The target, a CRM domain-containing protein from Longimonas: MADTPSLTSKQRAFLRGASHDLDPVVRIGDSGLTDAVVAAVEEAFNTRELLKVKTLGASPNEVHALSDDLLARLDADESPVHVVQVIGSIMILYRPFPEEPELELP

The starting nanobody: EVQLVESGGGLVQAGDSLRLSCTASGRTLSTDRVAWFRQAPGKEREFVSVIKAYSGRTDYADSVRGRFSISADSAKNTVYLQMNSLKPEDTAVYYCAVTPPGVRSNKFLPSGYDHWGQGTQVTVSS

Modelled complex:
């Protein structure tokens, strides 16, 4: 059985704490998960490993679905993308830099 | 919402020591890269020292290496710069600065940091 890929509980707690004061870098509005939104998230990941995406008007189930769709569209070839947390209208995403991660996870 | 407050500056004589403090509110520094910069009259801000507060990894400008020491106290949400063997050339306003957690930026340049304190004056007389 494969039992690797996920963040541990300790790592998730660390990342949640690190994200606490971050402002959302991208907002998903009425038009949903457009190519422009995906491109903006990719651009943000060029300089940061941890970011928030805010949805406008989405229910919790819709936010979860949007997070699944977004992860499917993001580049994960060199490094996996993780959903750290979905809380309210916010998704918290983590993609470590592939060679020298900036965040040193516990 | 993030606020950084420096303290500990003052007027001292060459050879003296000072300890600067940078205390954060609105954010826990333990996940941050925290740096000290300084700006002498008529000059640009220059890098002094940096710490990755969680791992404790540090770096220093060549001009202060061996004389200055940076450290963190996560319980007090504070980063310190211990300045020993002060010289008149160390006279400057000293600023602390932070990056958001997980942001890759040039640690040696002011543009690599997004929150700054108001600064504390250090004056070293000969």
């Amino acid at each position: 059985m494969a039992d690797t890929p996920s963040l541990t509980s300790k790592q998730r707690a660390f990342l949640r704490g690190a994200s606490h004061d971050l402002d959302p870098v991208v907002r998903i509005g009425d038009s949903g998960l457009t190519d422009a939104v995906v491109a903006a998230v990719e651009e943000a990941f060029n300089t940061r490993e941890l970011l928030k995406v805010k949805t406008l008007g989405a229910s919790p189930n819709e936010v979860h679905a949007l997070s699944d769709d977004l992860l499917a569209r993001l580049d994960a070839d060199e490094s996996p993308v993780h959903v750290v947390q979905v809380i309210g209208s916010i998704m918290i995403l983590y993609r470590p830099f592939p060679e020298e991660p900036e965040l040193e996870l516990p | 919402e993030v606020q950084l407050v420096e303290s500990g500056g003052g007027l001292v004589q060459a050879g003296d020591s000072l300890r600067l403090s940078c205390t954060a509110s609105g954010r826990t520094l333990s996940t941050d890269r925290v740096a000290w910069f300084r700006q002498a009259p008529g000059k640009e801000r220059e890098f002094v020292s940096v710490i990755k507060a969680y791992s404790g990894r540090t770096d220093y400008a060549d001009s202060v290496r061996g004389r200055f020491s940076i450290s963190a106290d996560s319980a007090k949400n504070t980063v310190y710069l211990q300045m020993n063997s002060l010289k008149p050339e160390d006279t400057a306003v000293y600023y602390c600065a932070v990056t958001p957690p997980g942001v890759r930026s040039n640690k040696f340049l002011p543009s690599g940091y997004d929150h700054w304190g108001q600064g504390t004056q250090v004056t070293v007389s000969s």

The site had three parts: a helical patch at F14, G17 and A18, followed by loop residues D21 and L22; a stretch from N46 to E49, where a helix ran into a loop; and an acidic tail carrying F97, P101, E102, L103 and E104. Numbering is sequential along each chain and follows no antibody scheme. All structures and outcomes here were computed, and none was checked by experiment.

The nanobody's CDR1 lay against the helical patch, CDR2 faced the tail's glutamates, and CDR3 paired its backbone with target T47 and E49. Each mutant was made from the best design so far, the parent.

The takeaway for R27Y was that predicted binding held steady. This CDR1 arginine rested against target D21 without a salt bridge, and tyrosine made the same contact, so the charge seemed dispensable. The parent kept R27.

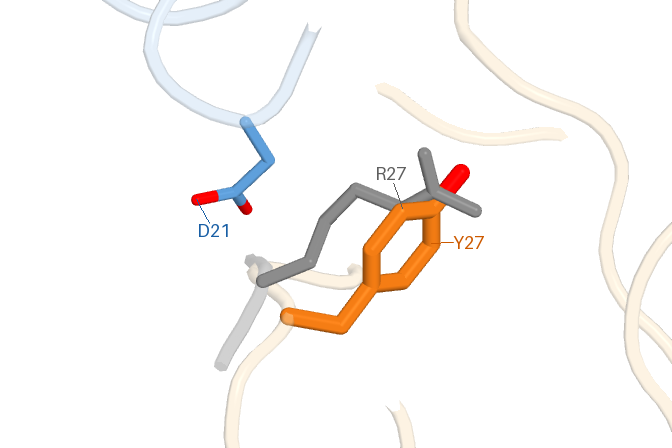
R27Y beside target D21, with the old side chain gray, the new one orange and the target's residues blue. These views use one predicted model apiece and draw its polar contacts as dashes; a bond that most other predictions lack is treated as absent in the text.

For V103H, the computed verdict was detrimental. The CDR3 valine only grazed target T47, R48 and E102, and with histidine the nanobody could not be placed reliably. A wider, polar ring may have fitted poorly between the binder's two backbone-paired residues, G102 and R104.

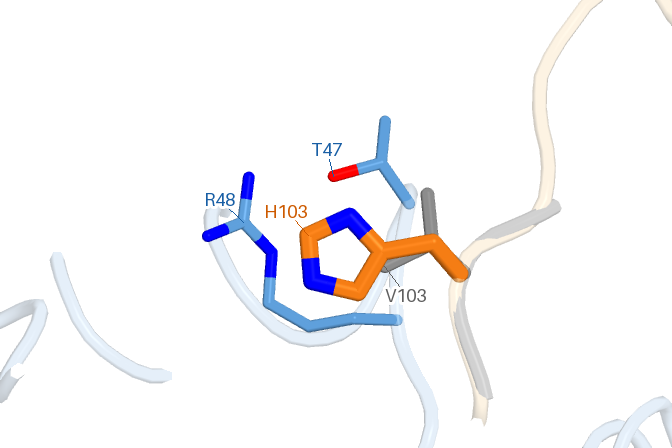
V103H with target T47 and R48.

With T31I/K52R/P101V/V103T, the complex was expected to be far less stable. In the parent, binder T31 and P101 lay on the helical patch, V103 made glancing contacts, and K52 formed salt bridges to target E102 and E104 while hydrogen-bonding to the E102 backbone. The mutant had no dependable pose, and no single change could be blamed.

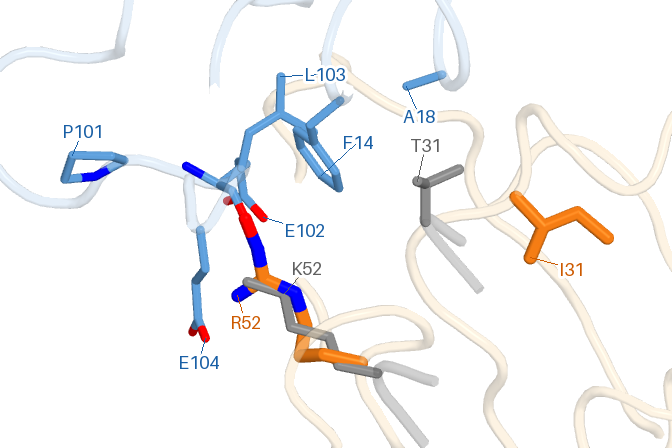
K52R and T31I with target F14, A18 and tail residues P101 to E104.

R57S showed a large gain in predicted affinity and became the parent. The CDR2 arginine had formed a salt bridge with target E104, which serine hardly reached. In exchange, binder Y54 hydrogen-bonded to the E104 backbone and S55 packed against that glutamate, while R27 eased off target D21. The shorter side chain probably let its neighbours settle closer to the tail, which may have been worth more than the ion pair.

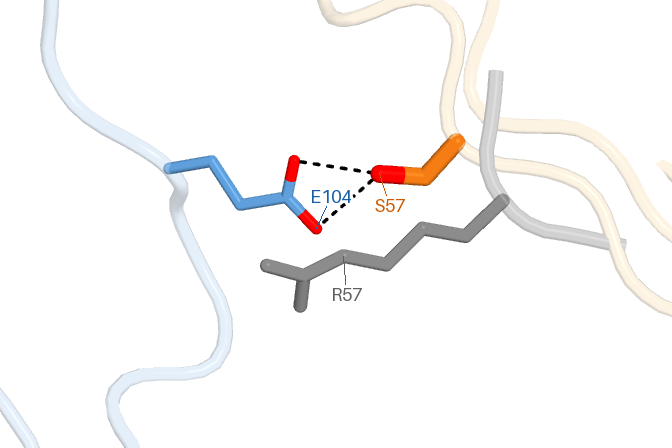
R57S beside target E104.

With R27P, predicted binding deteriorated sharply. Proline packed against target D21, which the arginine now only brushed, but the backbone of binder T28 lost its hydrogen bond to that aspartate. The ring may have constrained CDR1 in a shape unsuited to the bond.

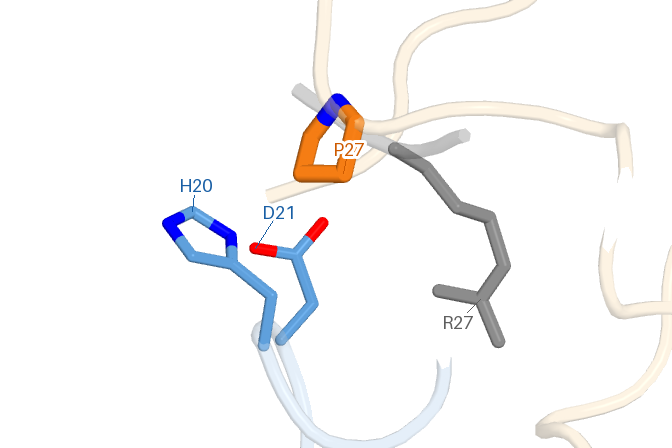
R27P near target H20 and D21, with the old binder laid onto the new pose.

S55H was judged strongly detrimental in the prediction. Histidine kept the serine's hydrogen bond and packing with target E104, but binder K52 lost its salt bridge to the same residue. The larger side chain seemed to hold its place in CDR2 at the lysine's expense.

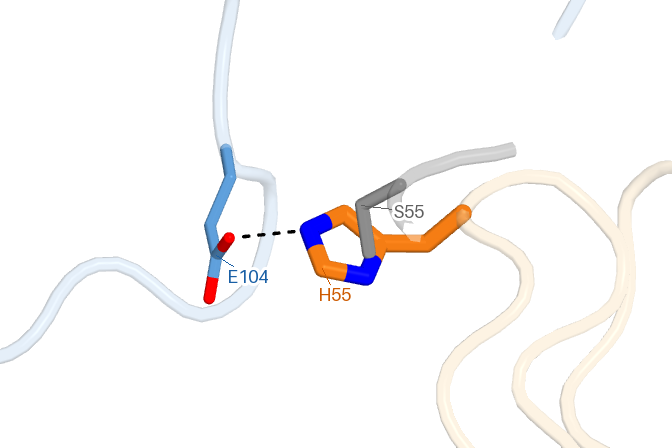
S55H beside target E104.

Once the binder acquired T31N, the modelled complex was less stable. Asparagine lay against target A18 just as threonine had. The difference appeared in CDR2, where Y54 gave up its packing and hydrogen bond with target E104 and leaned on L103 instead, suggesting that a CDR1 change could disturb the grip on the tail.

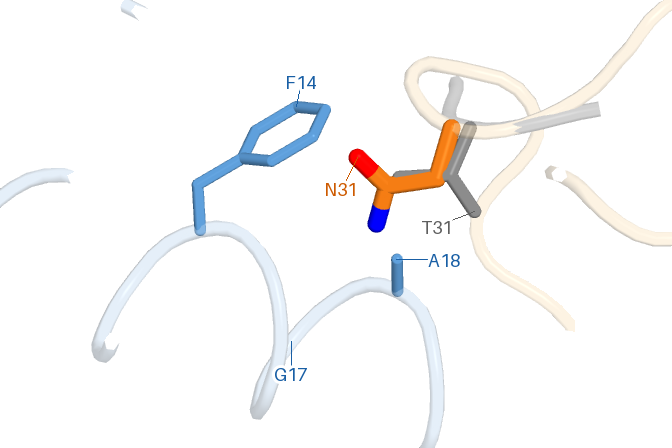
T31N with target F14, G17 and A18.

T31I, on its own, gave a loss in predicted affinity. Threonine's contact with target A18 disappeared, and isoleucine found no steady replacement. Also lost were the bond from the binder's T28 backbone to target D21 and the salt bridges from binder R33 to E102 and K52 to E104. Hydrophobicity alone was apparently not enough here.

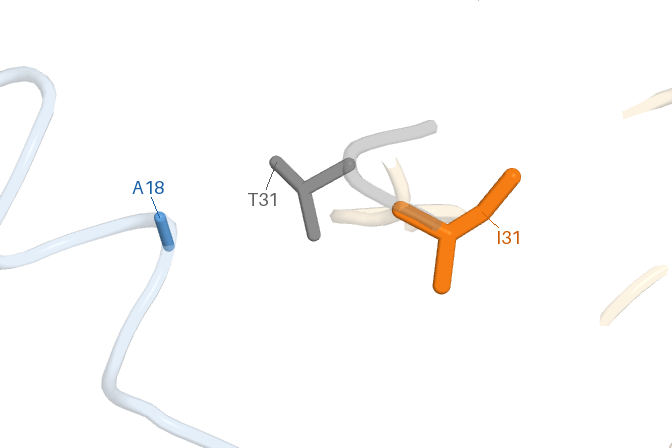
T31I beside target A18.

The upshot of R104Y was much poorer predicted binding. This CDR3 arginine had paired its backbone with target T47, packed against F97, hydrogen-bonded to the E100 backbone and formed a salt bridge with E102. Tyrosine left no trustworthy pose, perhaps because a rigid ring could not follow the path of the flexible arginine.

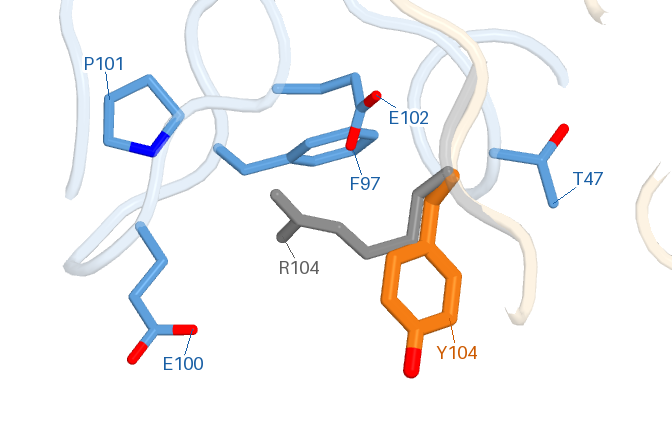
R104Y with target T47, F97, E100, P101 and E102.

For T31Y, the computed verdict was beneficial, and the change was carried forward. Where the parent's threonine packed only against target A18, tyrosine covered F14, G17 and A18. Glycine and alanine leave a shallow surface on a helix, and a flat ring plausibly suited it, with the phenylalanine alongside.

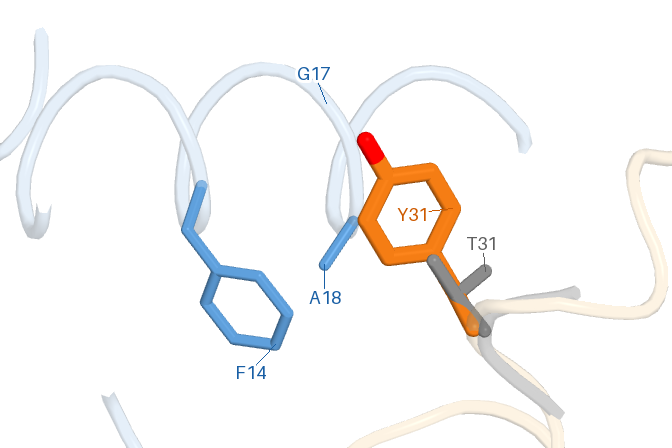
T31Y with target F14, G17 and A18.

With R27K/Y54G/T99V/V103I, the complex was predicted to be more stable, and this became the parent. In CDR3, I103 packed against target R48, which valine had only grazed, while position 99 still made no steady contact. K27 stayed at the fringe of target D21. G54 surrendered the tyrosine's packing on target F14 and E104, along with its bond to the E104 backbone.

Elsewhere, binder T28 gained a hydrogen bond to target D21, K52 packed against E104, and R104 traded its bond to the target backbone at E100 for one at N46. The extra reach of isoleucine was an attractive explanation, but the four changes came together and none could take the credit.

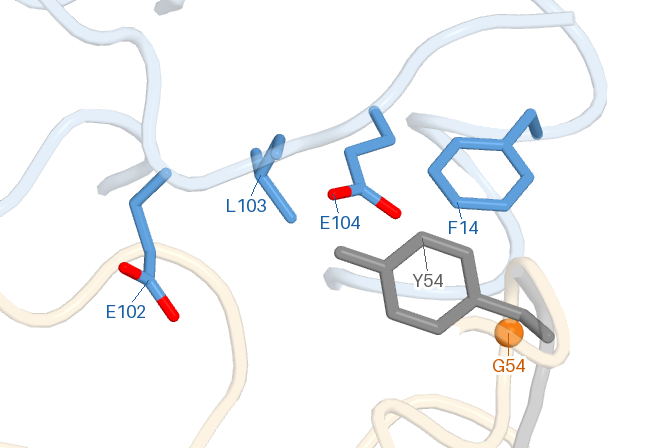
Y54G with target F14, E102, L103 and E104.

T28Y/Y31Q/S57R/P101R brought a large loss in predicted affinity. Y28 lost both of threonine's hydrogen bonds to target D21. Q31 kept target F14 but left G17 and A18 for E104, and the restored R57 hardly reached E104. Binder R101 added a bond to the A18 backbone and packing on L103, yet S55 lost its hold on target E104 and K52 no longer packed there. The new contacts apparently did not repay those lost, though the cost of each change was unresolved.

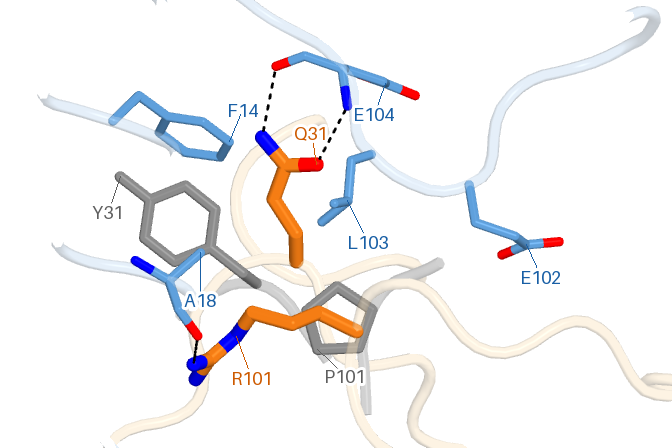
Y31Q and P101R with target F14, A18 and E102 to E104, the old binder laid onto the new pose.

With G102L, predicted binding fell steeply. This CDR3 glycine made a backbone-to-backbone hydrogen bond with target E49, and the leucine mutant could not be positioned with confidence. There was probably too little room for a bulky side chain where the two backbones met.

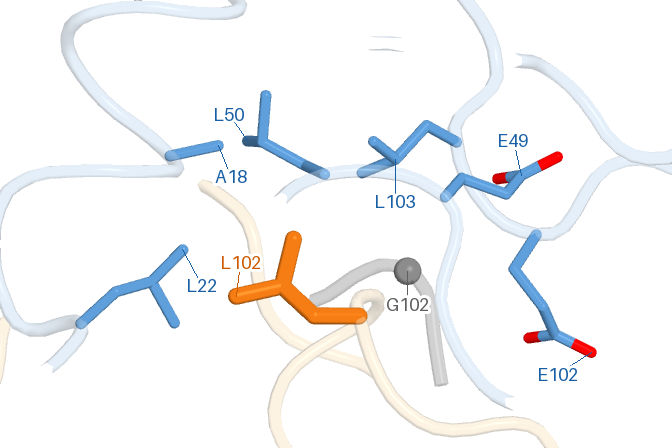
G102L among target A18, L22, E49, L50, E102 and L103.

G54S came out as detrimental in the calculation. Serine packed against target F14, which glycine had scarcely touched. However, binder T28 lost a hydrogen bond to target D21, K52 lost its packing on E104, and R104 switched from the N46 backbone back to E100. One local contact thus seemed to cost adjustments across all three loops.

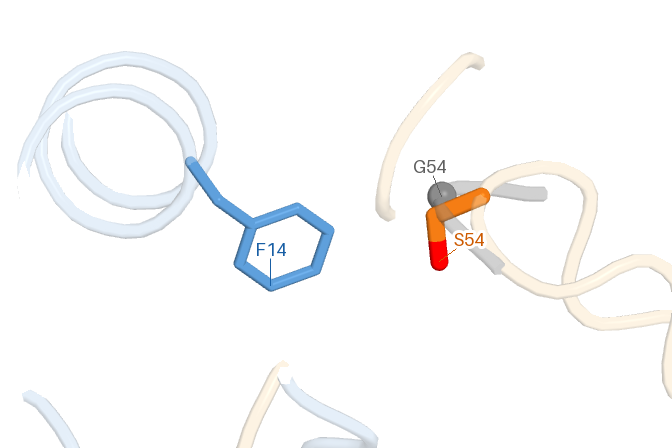
G54S beside target F14.

Given R104N, the complex was expected to be about as stable as before, and the parent kept its arginine. Asparagine lost the bond to the target's N46 backbone but preserved the backbone pairing with T47 and the packing on T47 and F97. Set beside the earlier tyrosine, this suggested that fit mattered more here than positive charge.

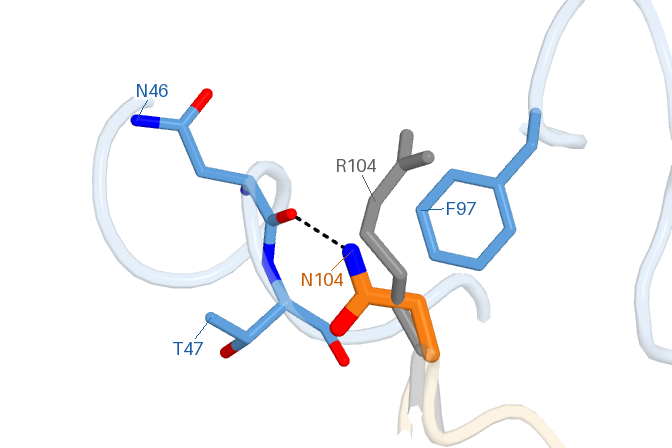
R104N with target N46, T47 and F97.

K27P/Y31R/G102Q/R104P showed a large drop in computed affinity, and no reliable pose emerged. It removed the ring from the target's helical patch, put a side chain on the glycine facing E49, and placed proline, which has no backbone NH, opposite T47. Proline at binder position 27 had also fared badly before. Any of these could have contributed.

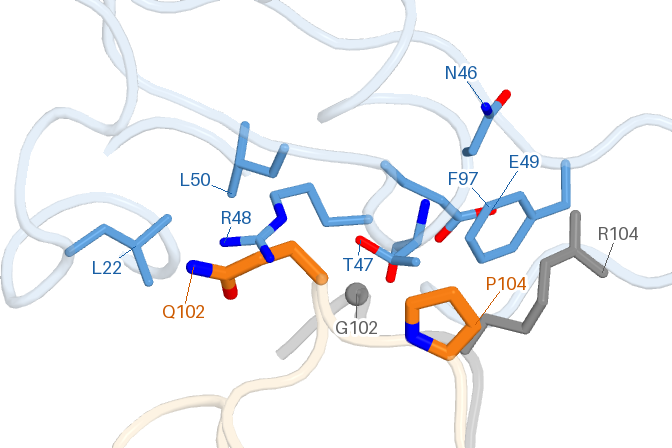
R104P and G102Q with target L22, N46 to L50 and F97, the mutant laid onto the parent's pose.

The takeaway for G102A was weaker predicted binding. Alanine kept the backbone bond to target E49 and even added packing on E49, L50 and L103, so the contacts did not explain the loss. Taken with the leucine result, it hinted at a tight space or a backbone shape that favored glycine.

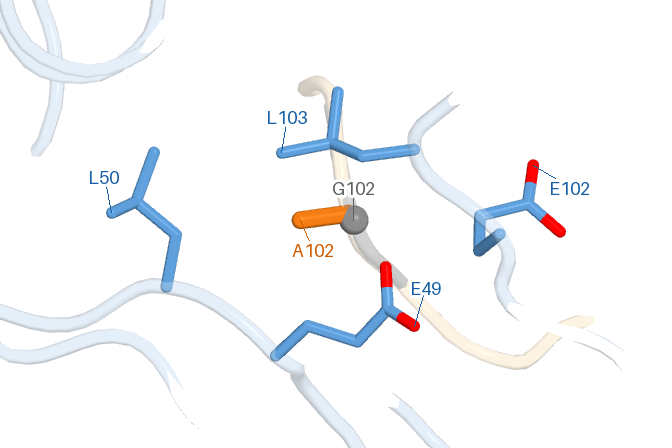
G102A with target E49, L50, E102 and L103.

For Y31P, the prediction was strongly unfavorable. Proline still touched target F14 and A18 but no longer covered G17. Binder S57 gained a hydrogen bond to target E104, while T28 lost one to D21 and R104 lost its bond to N46. Proline probably both covered the helix less well and restricted CDR1.

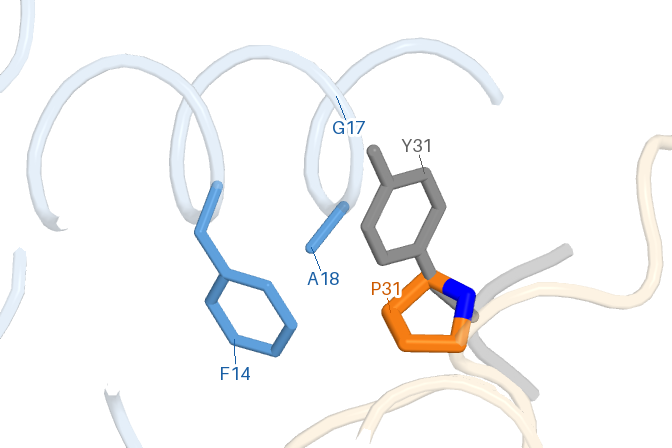
Y31P with target F14, G17 and A18.

With K27R, the modelled complex was about as stable as the parent, which kept its lysine. Arginine packed against target D21 where lysine had only skimmed it, but as with tyrosine earlier, the choice of side chain seemed to matter little.

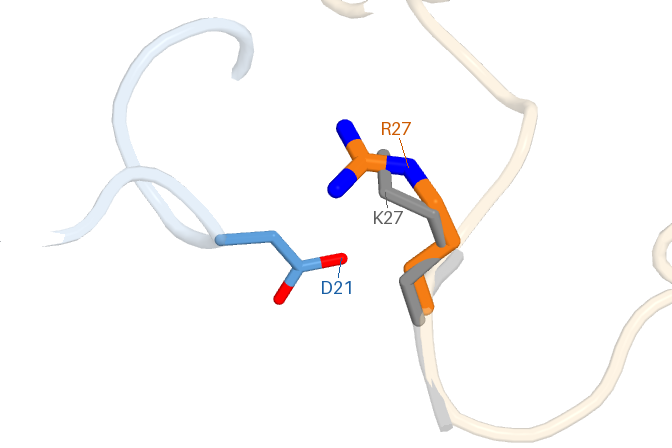
K27R beside target D21.

The best design overall therefore carried R27K/T31Y/Y54G/R57S/T99V/V103I. Its interface was confidently modelled, and it was predicted to bind far better than the starting nanobody.

Its sequence: EVQLVESGGGLVQAGDSLRLSCTASGKTLSYDRVAWFRQAPGKEREFVSVIKAGSGSTDYADSVRGRFSISADSAKNTVYLQMNSLKPEDTAVYYCAVVPPGIRSNKFLPSGYDHWGQGTQVTVSS

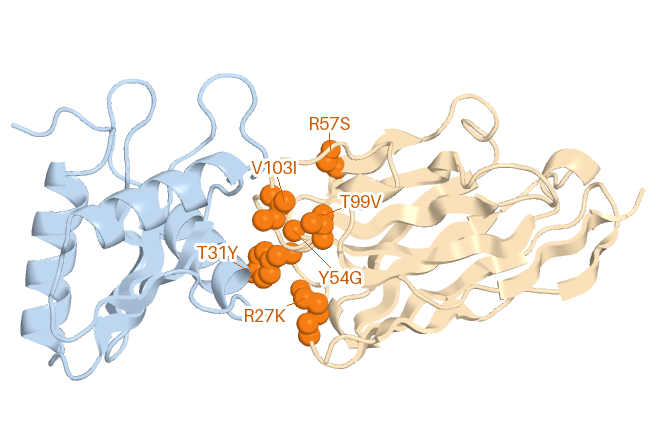
The final complex, with the target pale blue, the binder pale orange and the side chains that differ from the start as orange spheres.

On the target's helical patch, the predictions favored a broad aromatic side chain at binder position 31, with tyrosine covering F14, G17 and A18 and the binder's P101 also resting on A18. Asparagine, isoleucine and proline at 31 all did worse than their parents. The best design kept T28 hydrogen-bonded to target D21, while neighbouring position 27 accepted arginine, lysine or tyrosine but not proline.

At the acidic tail, the favored arrangement had binder R33 and K52 supplying the salt bridges, with small residues around the lysine: glycine at 54 and serines at 55 and 57. Larger was not better for histidine at 55 or serine at 54, and arginine at 57 was best avoided despite its complementary charge.

Along target N46 to E49, the predictions favored a CDR3 that kept its backbone pairing: glycine at 102, an aliphatic residue such as isoleucine rather than histidine at 103, and arginine or asparagine rather than tyrosine at 104. Throughout, a contact gained at the changed residue was a poor guide unless the neighbouring contacts were weighed too.